Researcher: A tyrosine at the very end of the target chain offers its ring and hydroxyl at one edge of the binding site. The target is the HD domain of the 5'-deoxynucleotidase SO_2484 from Shewanella oneidensis, and the design is a 65-residue minibinder with three helices.

Target sequence: VQEHSLQVAMVAHALVIISNRKFGTTLDAHQATSLAIFHDASEILTGDLPTPVKYFNKEIEAEYKKIEAIAEQRMLDMVPDEFKEDYRSLFISDYADPTYKAIVKSADTLCAY

Starting binder: MPRRRRRRLSRRSFLSIFLNILQSDEVLEAGAAAEEEAKKKGKTPKEIAKAIVEALAKAAIKLIN

The predicted pose of the binder on its target:
């Protein structure tokens, strides 16, 4: 998990850098990197299911998403109150910027190959 | 200490390999096509950036395979 998140962070950073330099986008490479580092933090609590099992049917998918949300919130609850807003978008998937979520997802997929 | 050599790269090699792949003409052309398509659909700058990154990643996966 730790080595995977580091690789994902490096690839997400690289994707943003290339996009900004070659296409003139204004993405924040630091935000992509931070999100990638924490994107699987809840996995410590839930364990990860292989993708085919996770999406076996809609009922399993829905229940897994509930479990993920609970684990994400528990991770955030461990953060002292004065810092919770600094970490909310990193731990809670629904609070993360959808653009950066997609970037991290792309990086994660690329790292699997 | 046994090591799994076949699929794991050093961090320096890992970064260098991906930066080179992401700068290849094929990958950059895929990004350009996604940019054009998103602009034609009237997407916001942020949505265009998302489309570009997703296309870069997909094209890179094809080159690795």
């Amino acid at each position: 998990v730790q080595e995977h998140s580091l690789q994902v962070a490096m690839v997400a950073h690289a994707l943003v850098i290339i996009s900004n330099r070659k296409f003139g986008t204004t993405l924040d490479a630091h935000q992509a990197t931070s999100l990638a580092i924490f994107h699987d933090a809840s996995e410590i609590l839930t364990g990860d299911l292989p993708t085919p099992v996770k999406y076996f049917n809609k009922e399993i998918e829905a229940e897994y998403k509930k479990i993920e949300a609970i684990a994400e919130q528990r991770m955030l609850d461990m953060v002292p109150d004065e810092f919770k807003e600094d970490y909310r978008s990193l731990f809670i998937s629904d609070y993360a910027d959808p653009t950066y979520k997609a970037i991290v997802k792309s990086a994660d997929t690329l790292c699997a190959y | 200490m046994p090591r799994r050599r076949r699929r794991r790269l050093s961090r320096r090699s890992f970064l260098s390999i991906f930066l080179n792949i992401l700068q290849s003409d094929e990958v950059l052309e895929a990004g350009a096509a996604a940019e054009e398509e998103a602009k034609k659909k009237g997407k916001t700058p942020k949505e265009i950036a998302k489309a570009i990154v997703e296309a870069l990643a997909k094209a890179a996966i094809k080159l690795i395979n």

How do they fit together?

Modeller: The structures and every shift in binding are computed, with no measurement to confirm them. Binder helix 1 lies along a mostly nonpolar target stretch from Leu6 to Ile18. Helix 2 meets target Lys22 and Phe23. Helix 3 runs from a salt bridge with target Asp97, across Leu15 and Leu110, to that tyrosine, Tyr113.

Researcher: The first round is R11L/F14R/E54Q. What happens?

Modeller: Predicted affinity increases, and this becomes the running best. In helix 1, Leu11 keeps the arginine's contacts with target Leu6 and Met10 and adds Gln7. Arg14 trades the phenylalanine's packing against target Gln7, Met10 and Val11 for a hydrogen bond to Gln7. In helix 3, position 54 still only grazes the target, while Ile64 gains contact with target Tyr113. Leucine plausibly suits the nonpolar patch and arginine the polar amide, but no mutation can be credited alone.

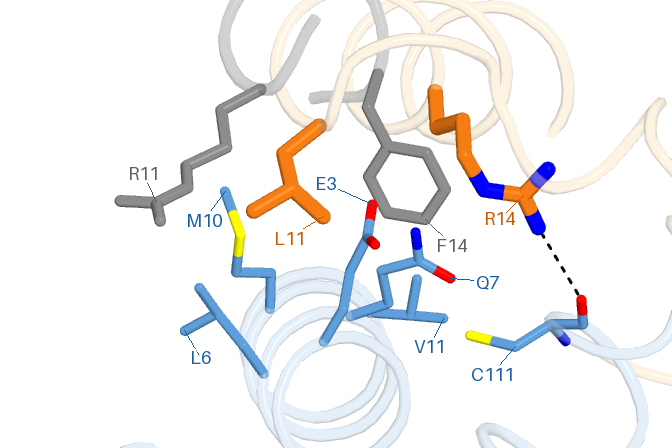
F14R and R11L are shown with old side chains in gray, new ones in orange and target residues, including Leu6, Gln7 and Met10, in blue. Throughout, dashed lines are the polar contacts of just the one model drawn; the text goes by what most predictions agree on, which may be fewer bonds.

Researcher: What about E35I, in helix 2?

Modeller: It brings a large predicted loss and is dropped. The glutamate only brushes target Phe23, whereas isoleucine rests against it, and binder Lys50 loses contact with target Thr99. Nonpolar contact with a ring would normally seem helpful, so the contacts do not explain a loss this size.

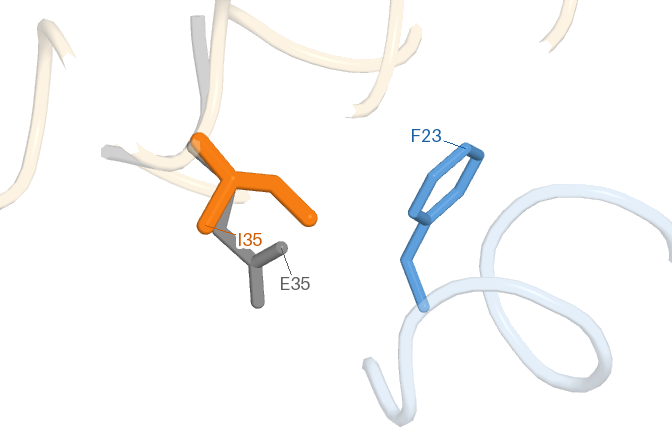
E35I is shown beside target Phe23.

Researcher: And R7A, in the N-terminal loop?

Modeller: Predicted binding is essentially unchanged, so the running best stays. Arg7 skims target Glu3, and alanine has no lasting contact. Despite their opposite charges, the arginine and glutamate apparently contribute little as a pair.

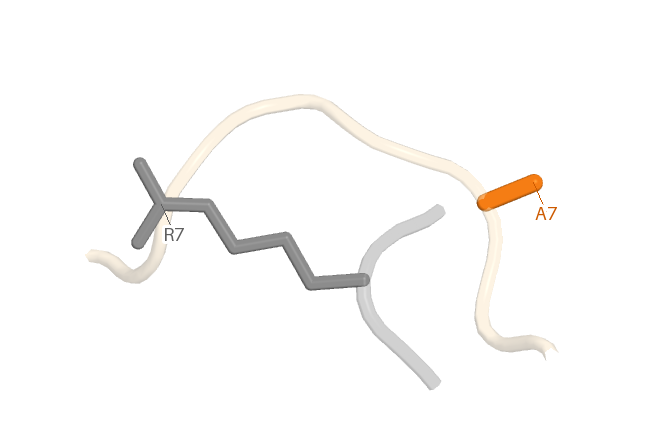
R7A is shown with the old binder laid onto the new pose and no target residue near enough to draw.

Researcher: How does M1V/E35Y/I64V fare?

Modeller: It is predicted to weaken binding and is set aside. At the N-terminus, Val1 loses a faint contact with target Pro52, and Tyr35 loses one with target Phe23. In helix 3, shortening Ile64 to valine leaves only a light touch on target Tyr113. Binder Lys46 and Lys50 also stop packing against target Thr99. Less cover for the tyrosine may matter, though this round cannot separate the causes.

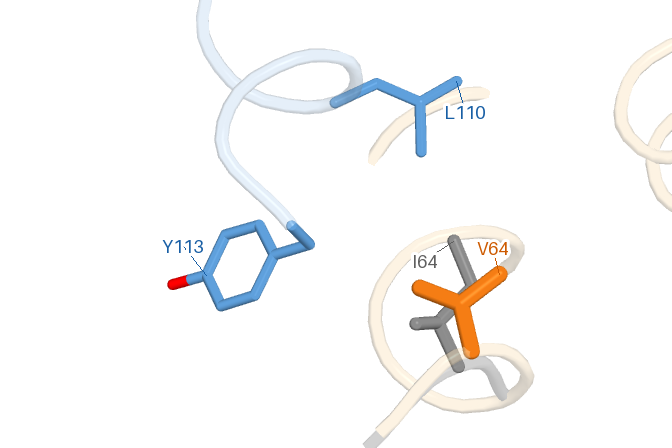
I64V is shown with target Leu110 and Tyr113.

Researcher: What does L9F/F18S/A49V do?

Modeller: Predicted affinity decreases, so none is kept. Phe18 in helix 1 sits against target Val11 and Leu110, while serine hardly reaches Val11. In the loop, Phe9 gains only glancing contacts with target Glu3 and Gln7. In helix 3, Val49 meets target Thr25 and Leu27 as alanine does. Binder Arg14 picks up target Cys111, but the Lys46 salt bridge goes, along with the packing of Lys46 and Lys50 against target Thr99. Either removing the ring from a nonpolar patch or crowding position 49 could be responsible.

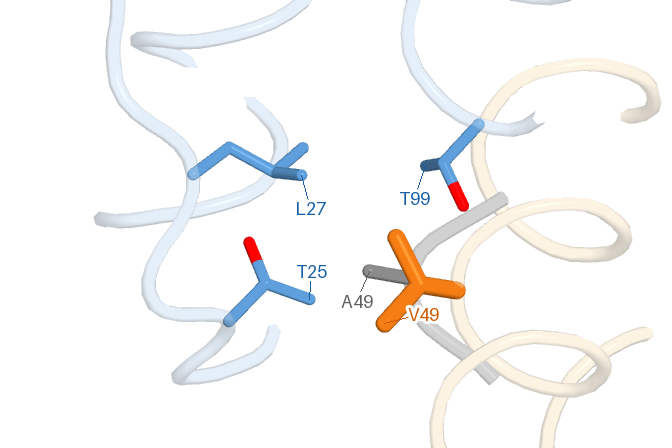
A49V is shown with target Thr25, Leu27 and Thr99.

Researcher: And N65E, at the binder's C-terminus?

Modeller: The mutation is predicted to be tolerated, without displacing the running best. Glutamate lies against target Tyr113 as asparagine does and adds a hydrogen bond to it. The cost of drawing a charged group partly out of water may offset that bond.

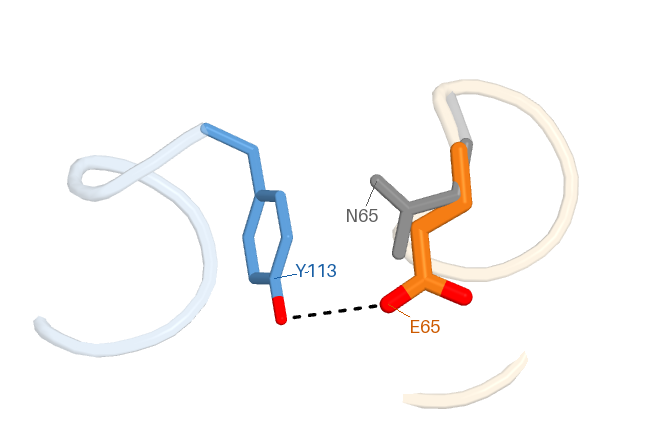
N65E is shown next to target Tyr113.

Researcher: What follows from K46Q, in helix 3?

Modeller: Predicted affinity stays about level, and Lys46 remains. Glutamine replaces the salt bridge to target Asp97 with hydrogen bonds to Asp97 and Thr99, and still leans on Thr99. This polar edge seems to accept a neutral partner as readily as a charged one.

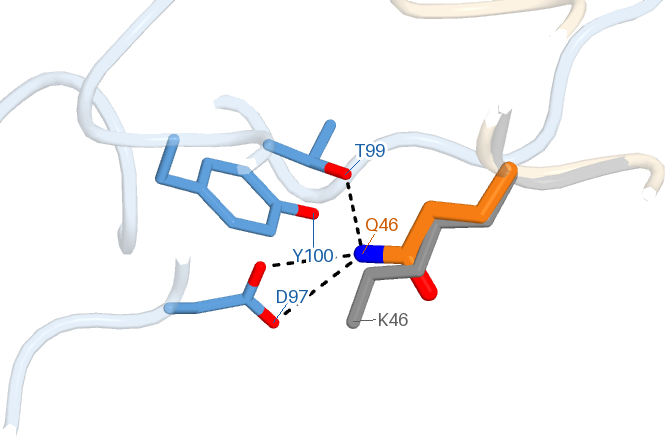
K46Q is shown with target Asp97, Thr99 and Tyr100.

Researcher: The next round is R7P/R14Q/L56Y. What is the result?

Modeller: It is predicted to be severely damaging and is discarded. Pro7 loses the faint touch on target Glu3. Gln14 gives up the hydrogen bond to target Gln7, merely grazing it and Cys111. In helix 3, Leu56 rests on target Ser19 and Phe23; tyrosine also reaches Leu15 and Ile18, and hydrogen bonds to the backbone of Leu15 and Ser19. Further along, however, binder Ala57, Ala60 and Ile64 lose their packing against target Ser106, Leu110 and Tyr113, respectively. The bulky ring may lever helix 3 away, although the lost Arg14 bond could also count.

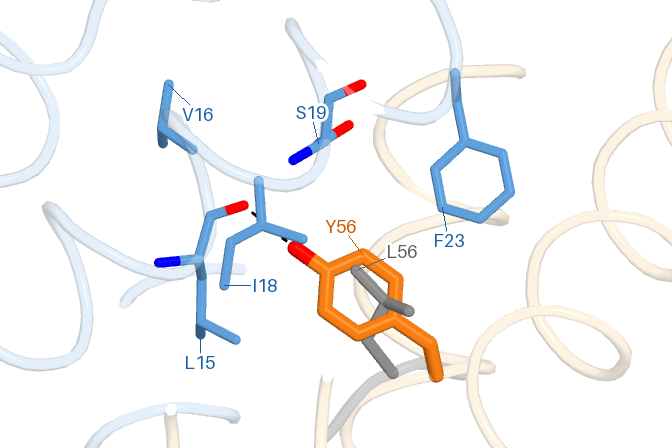
L56Y is shown among target Leu15, Ile18, Ser19 and Phe23.

Researcher: What about L9Q/G31I/L56I?

Modeller: Predicted binding is greatly reduced, and the running best stands. Position 9 has no stable contact before or after. In helix 2, Ile31 presses on target Phe23, which glycine scarcely reaches. Ile56 keeps target Ser19 but exchanges Phe23 for Leu15, and binder Ile52 gains target Ser19. As with E35I, a new isoleucine against Phe23 may disturb an existing fit. Replacing Leu56 is also a suspect, since the previous round does that too.

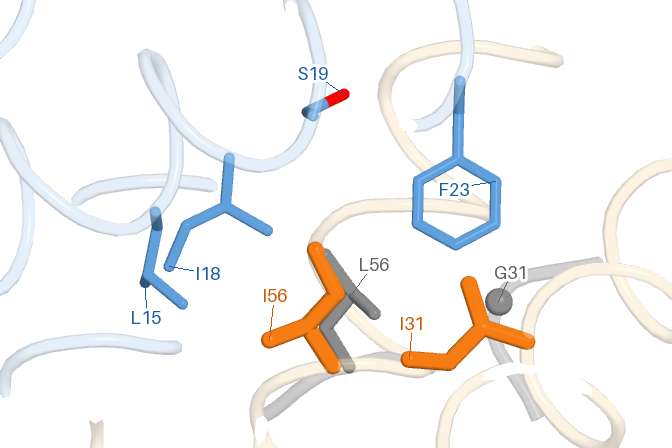
L56I and G31I are shown with target Leu15, Ile18, Ser19 and Phe23.

Researcher: How does R7L compare?

Modeller: There is no clear predicted gain or loss, and it is not adopted. Leucine gives up the arginine's slight contact with target Glu3 and finds no steady replacement.

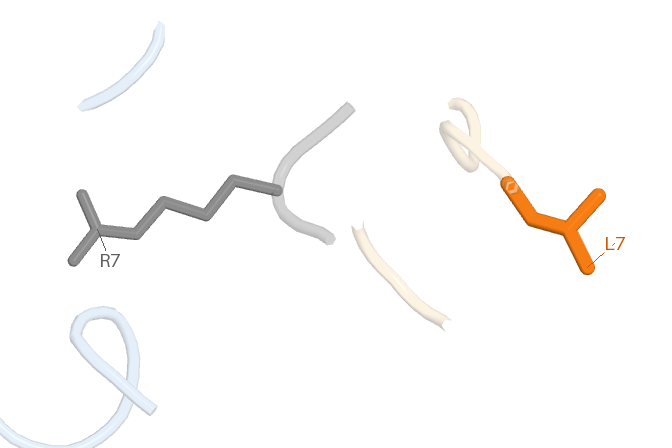
R7L is shown with the old binder overlaid on the new pose and no target residue within drawing range.

Researcher: And R7I?

Modeller: Predicted affinity again holds about steady, so Arg7 stays. Isoleucine also makes no lasting target contact, suggesting that this loop position matters little. Binder Ile64 stops packing against target Tyr113 here, which cautions against blaming that contact alone for the M1V/E35Y/I64V result.

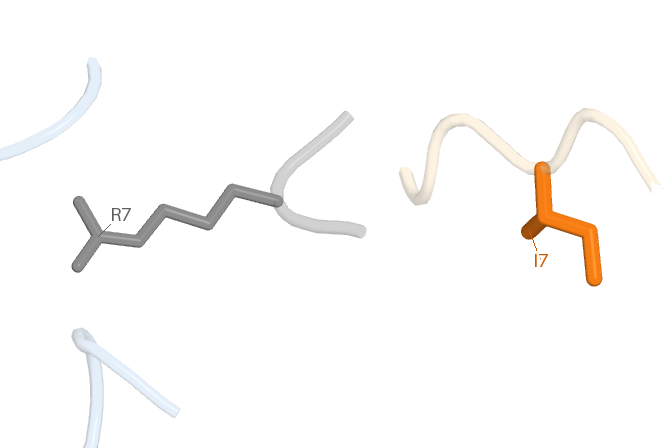
R7I is shown with the old binder superimposed on the new pose and no target residue close enough to appear.

Researcher: What happens with R7A/L22V/N65S?

Modeller: The combination is predicted to be tolerated but is not carried forward. Ala7 again loses target Glu3. In helix 1, Val22 keeps the leucine's contact with target Leu15 and adds Ile18, while Ser65 still lies against target Tyr113. The smaller side chains appear to preserve enough packing.

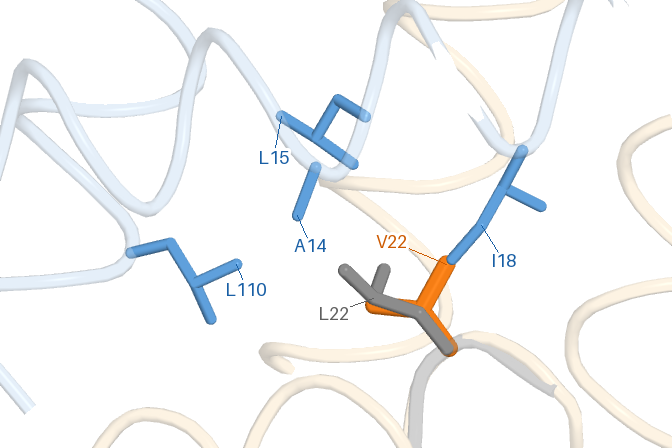
L22V is shown with target Ala14, Leu15, Ile18 and Leu110.

Researcher: And N65Q?

Modeller: This is a predicted gain, giving a new running best. Both asparagine and glutamine rest against target Tyr113, so the contacts offer no clear explanation. Glutamine has glutamate's length without its charge, and may place a neutral amide more comfortably by the ring than the shorter asparagine or serine can place their polar groups.

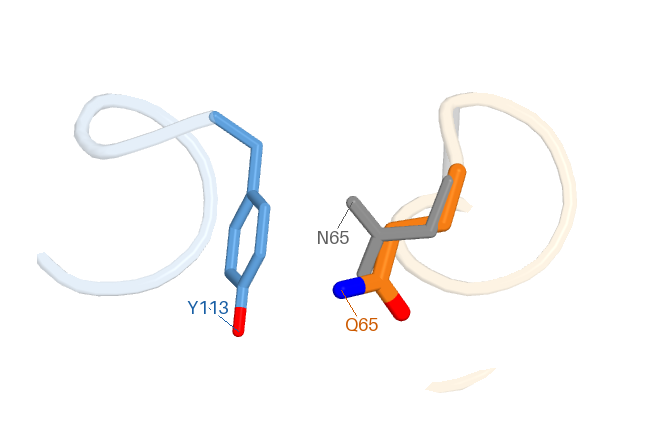
N65Q is shown beside target Tyr113.

Researcher: What does P2H do?

Modeller: It leaves predicted binding much the same and is not kept. Neither proline nor histidine holds a target contact from this part of the N-terminal loop.

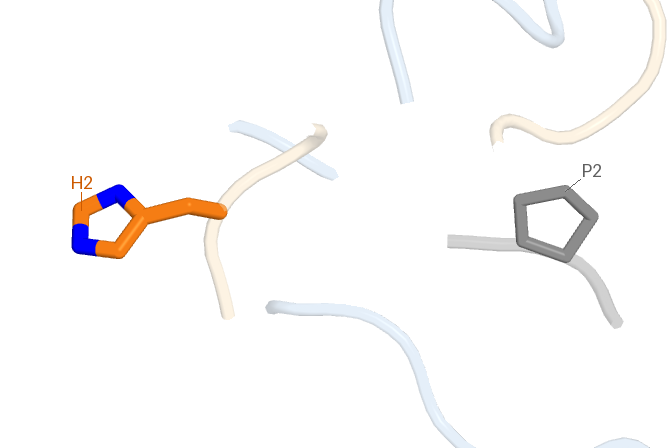
P2H is shown with the old binder laid over the new pose and no target residue near enough to include.

Researcher: And M1I, next to it?

Modeller: The mutation is predicted to be neutral, so Met1 remains. In this background, neither side chain settles on the target. Binder Leu22 gains contact with target Ile18, with no evident benefit.

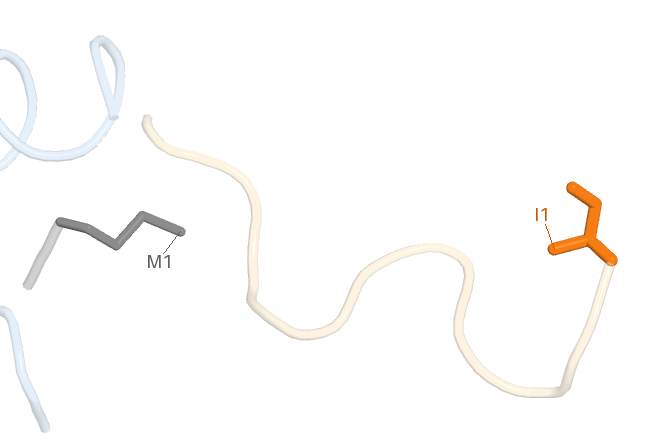
M1I is shown with the old binder placed on the new pose and no target residue in drawing range.

Researcher: How does L11I fare?

Modeller: Predicted affinity barely moves, and Leu11 is retained. Isoleucine keeps target Leu6 and Met10 but loses Gln7. Either isomer seems able to cover this nonpolar patch.

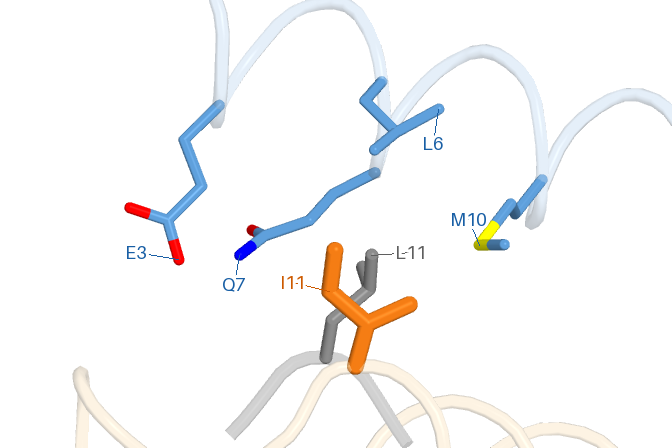
L11I is shown with target Glu3, Leu6, Gln7 and Met10.

Researcher: What about L15F, in the binder's helix 1?

Modeller: It is predicted to strengthen binding and joins the running best. Leucine contacts target Met10, while phenylalanine spans Met10 and Ala14. Binder Leu22 gains target Ile18 and Leu110, and binder Gln23 loses Ile18. Alanine's small side chain probably leaves room for a broad ring, which can also pack well against methionine.

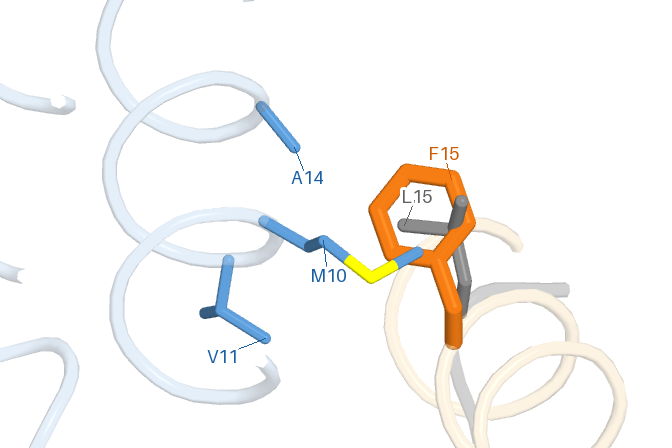
L15F is shown with target Met10, Val11 and Ala14.

Researcher: Which design is best overall?

Modeller: The one carrying R11L/F14R/L15F/E54Q/N65Q. It shows a large predicted gain over the start, and its interface is modelled with confidence.

Final binder: MPRRRRRRLSLRSRFSIFLNILQSDEVLEAGAAAEEEAKKKGKTPKEIAKAIVQALAKAAIKLIQ

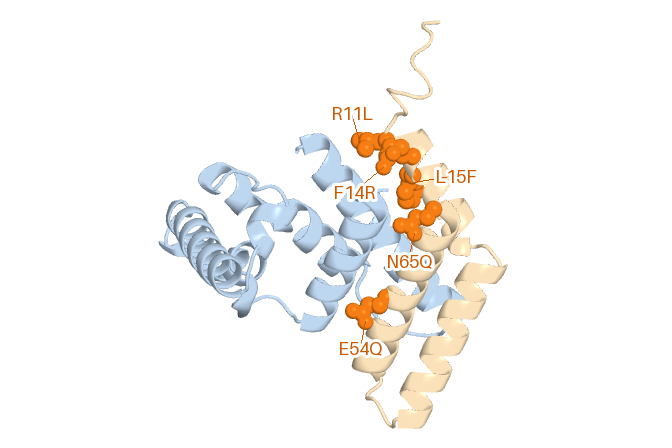
The whole final complex is shown with the target in pale blue, the binder in pale orange and side chains that differ from the start as orange spheres.

Researcher: What does this target want from a binder?

Modeller: On helix 1, the predictions favor an aliphatic residue at 11 against target Leu6, phenylalanine at 15 over Met10 and Ala14, and leucine or valine at 22 against target Leu15. They also favor keeping binder Phe18 on target Val11 and Leu110, and Arg14 hydrogen bonded to target Gln7 and, in the final model, the Cys111 backbone, though neither position is varied alone.

On helix 3, the favored design keeps Ile52 and Leu56 on target Phe23, Val53 on target Leu15 and Ile103, and small alanines at 49, 57 and 60. Lysine or glutamine at 46 serves target Asp97. Target Tyr113 is met by binder Ile61, Ile64 and preferably Gln65, which hydrogen bonds to it in the final model.

The N-terminal loop appears to offer little. The predictions argue against isoleucine at 35 and, less certainly because those mutations come in groups, against enlarging Gly31, replacing Leu56 or shrinking Phe18. They favor preserving the fit across the whole site over simply adding local contacts.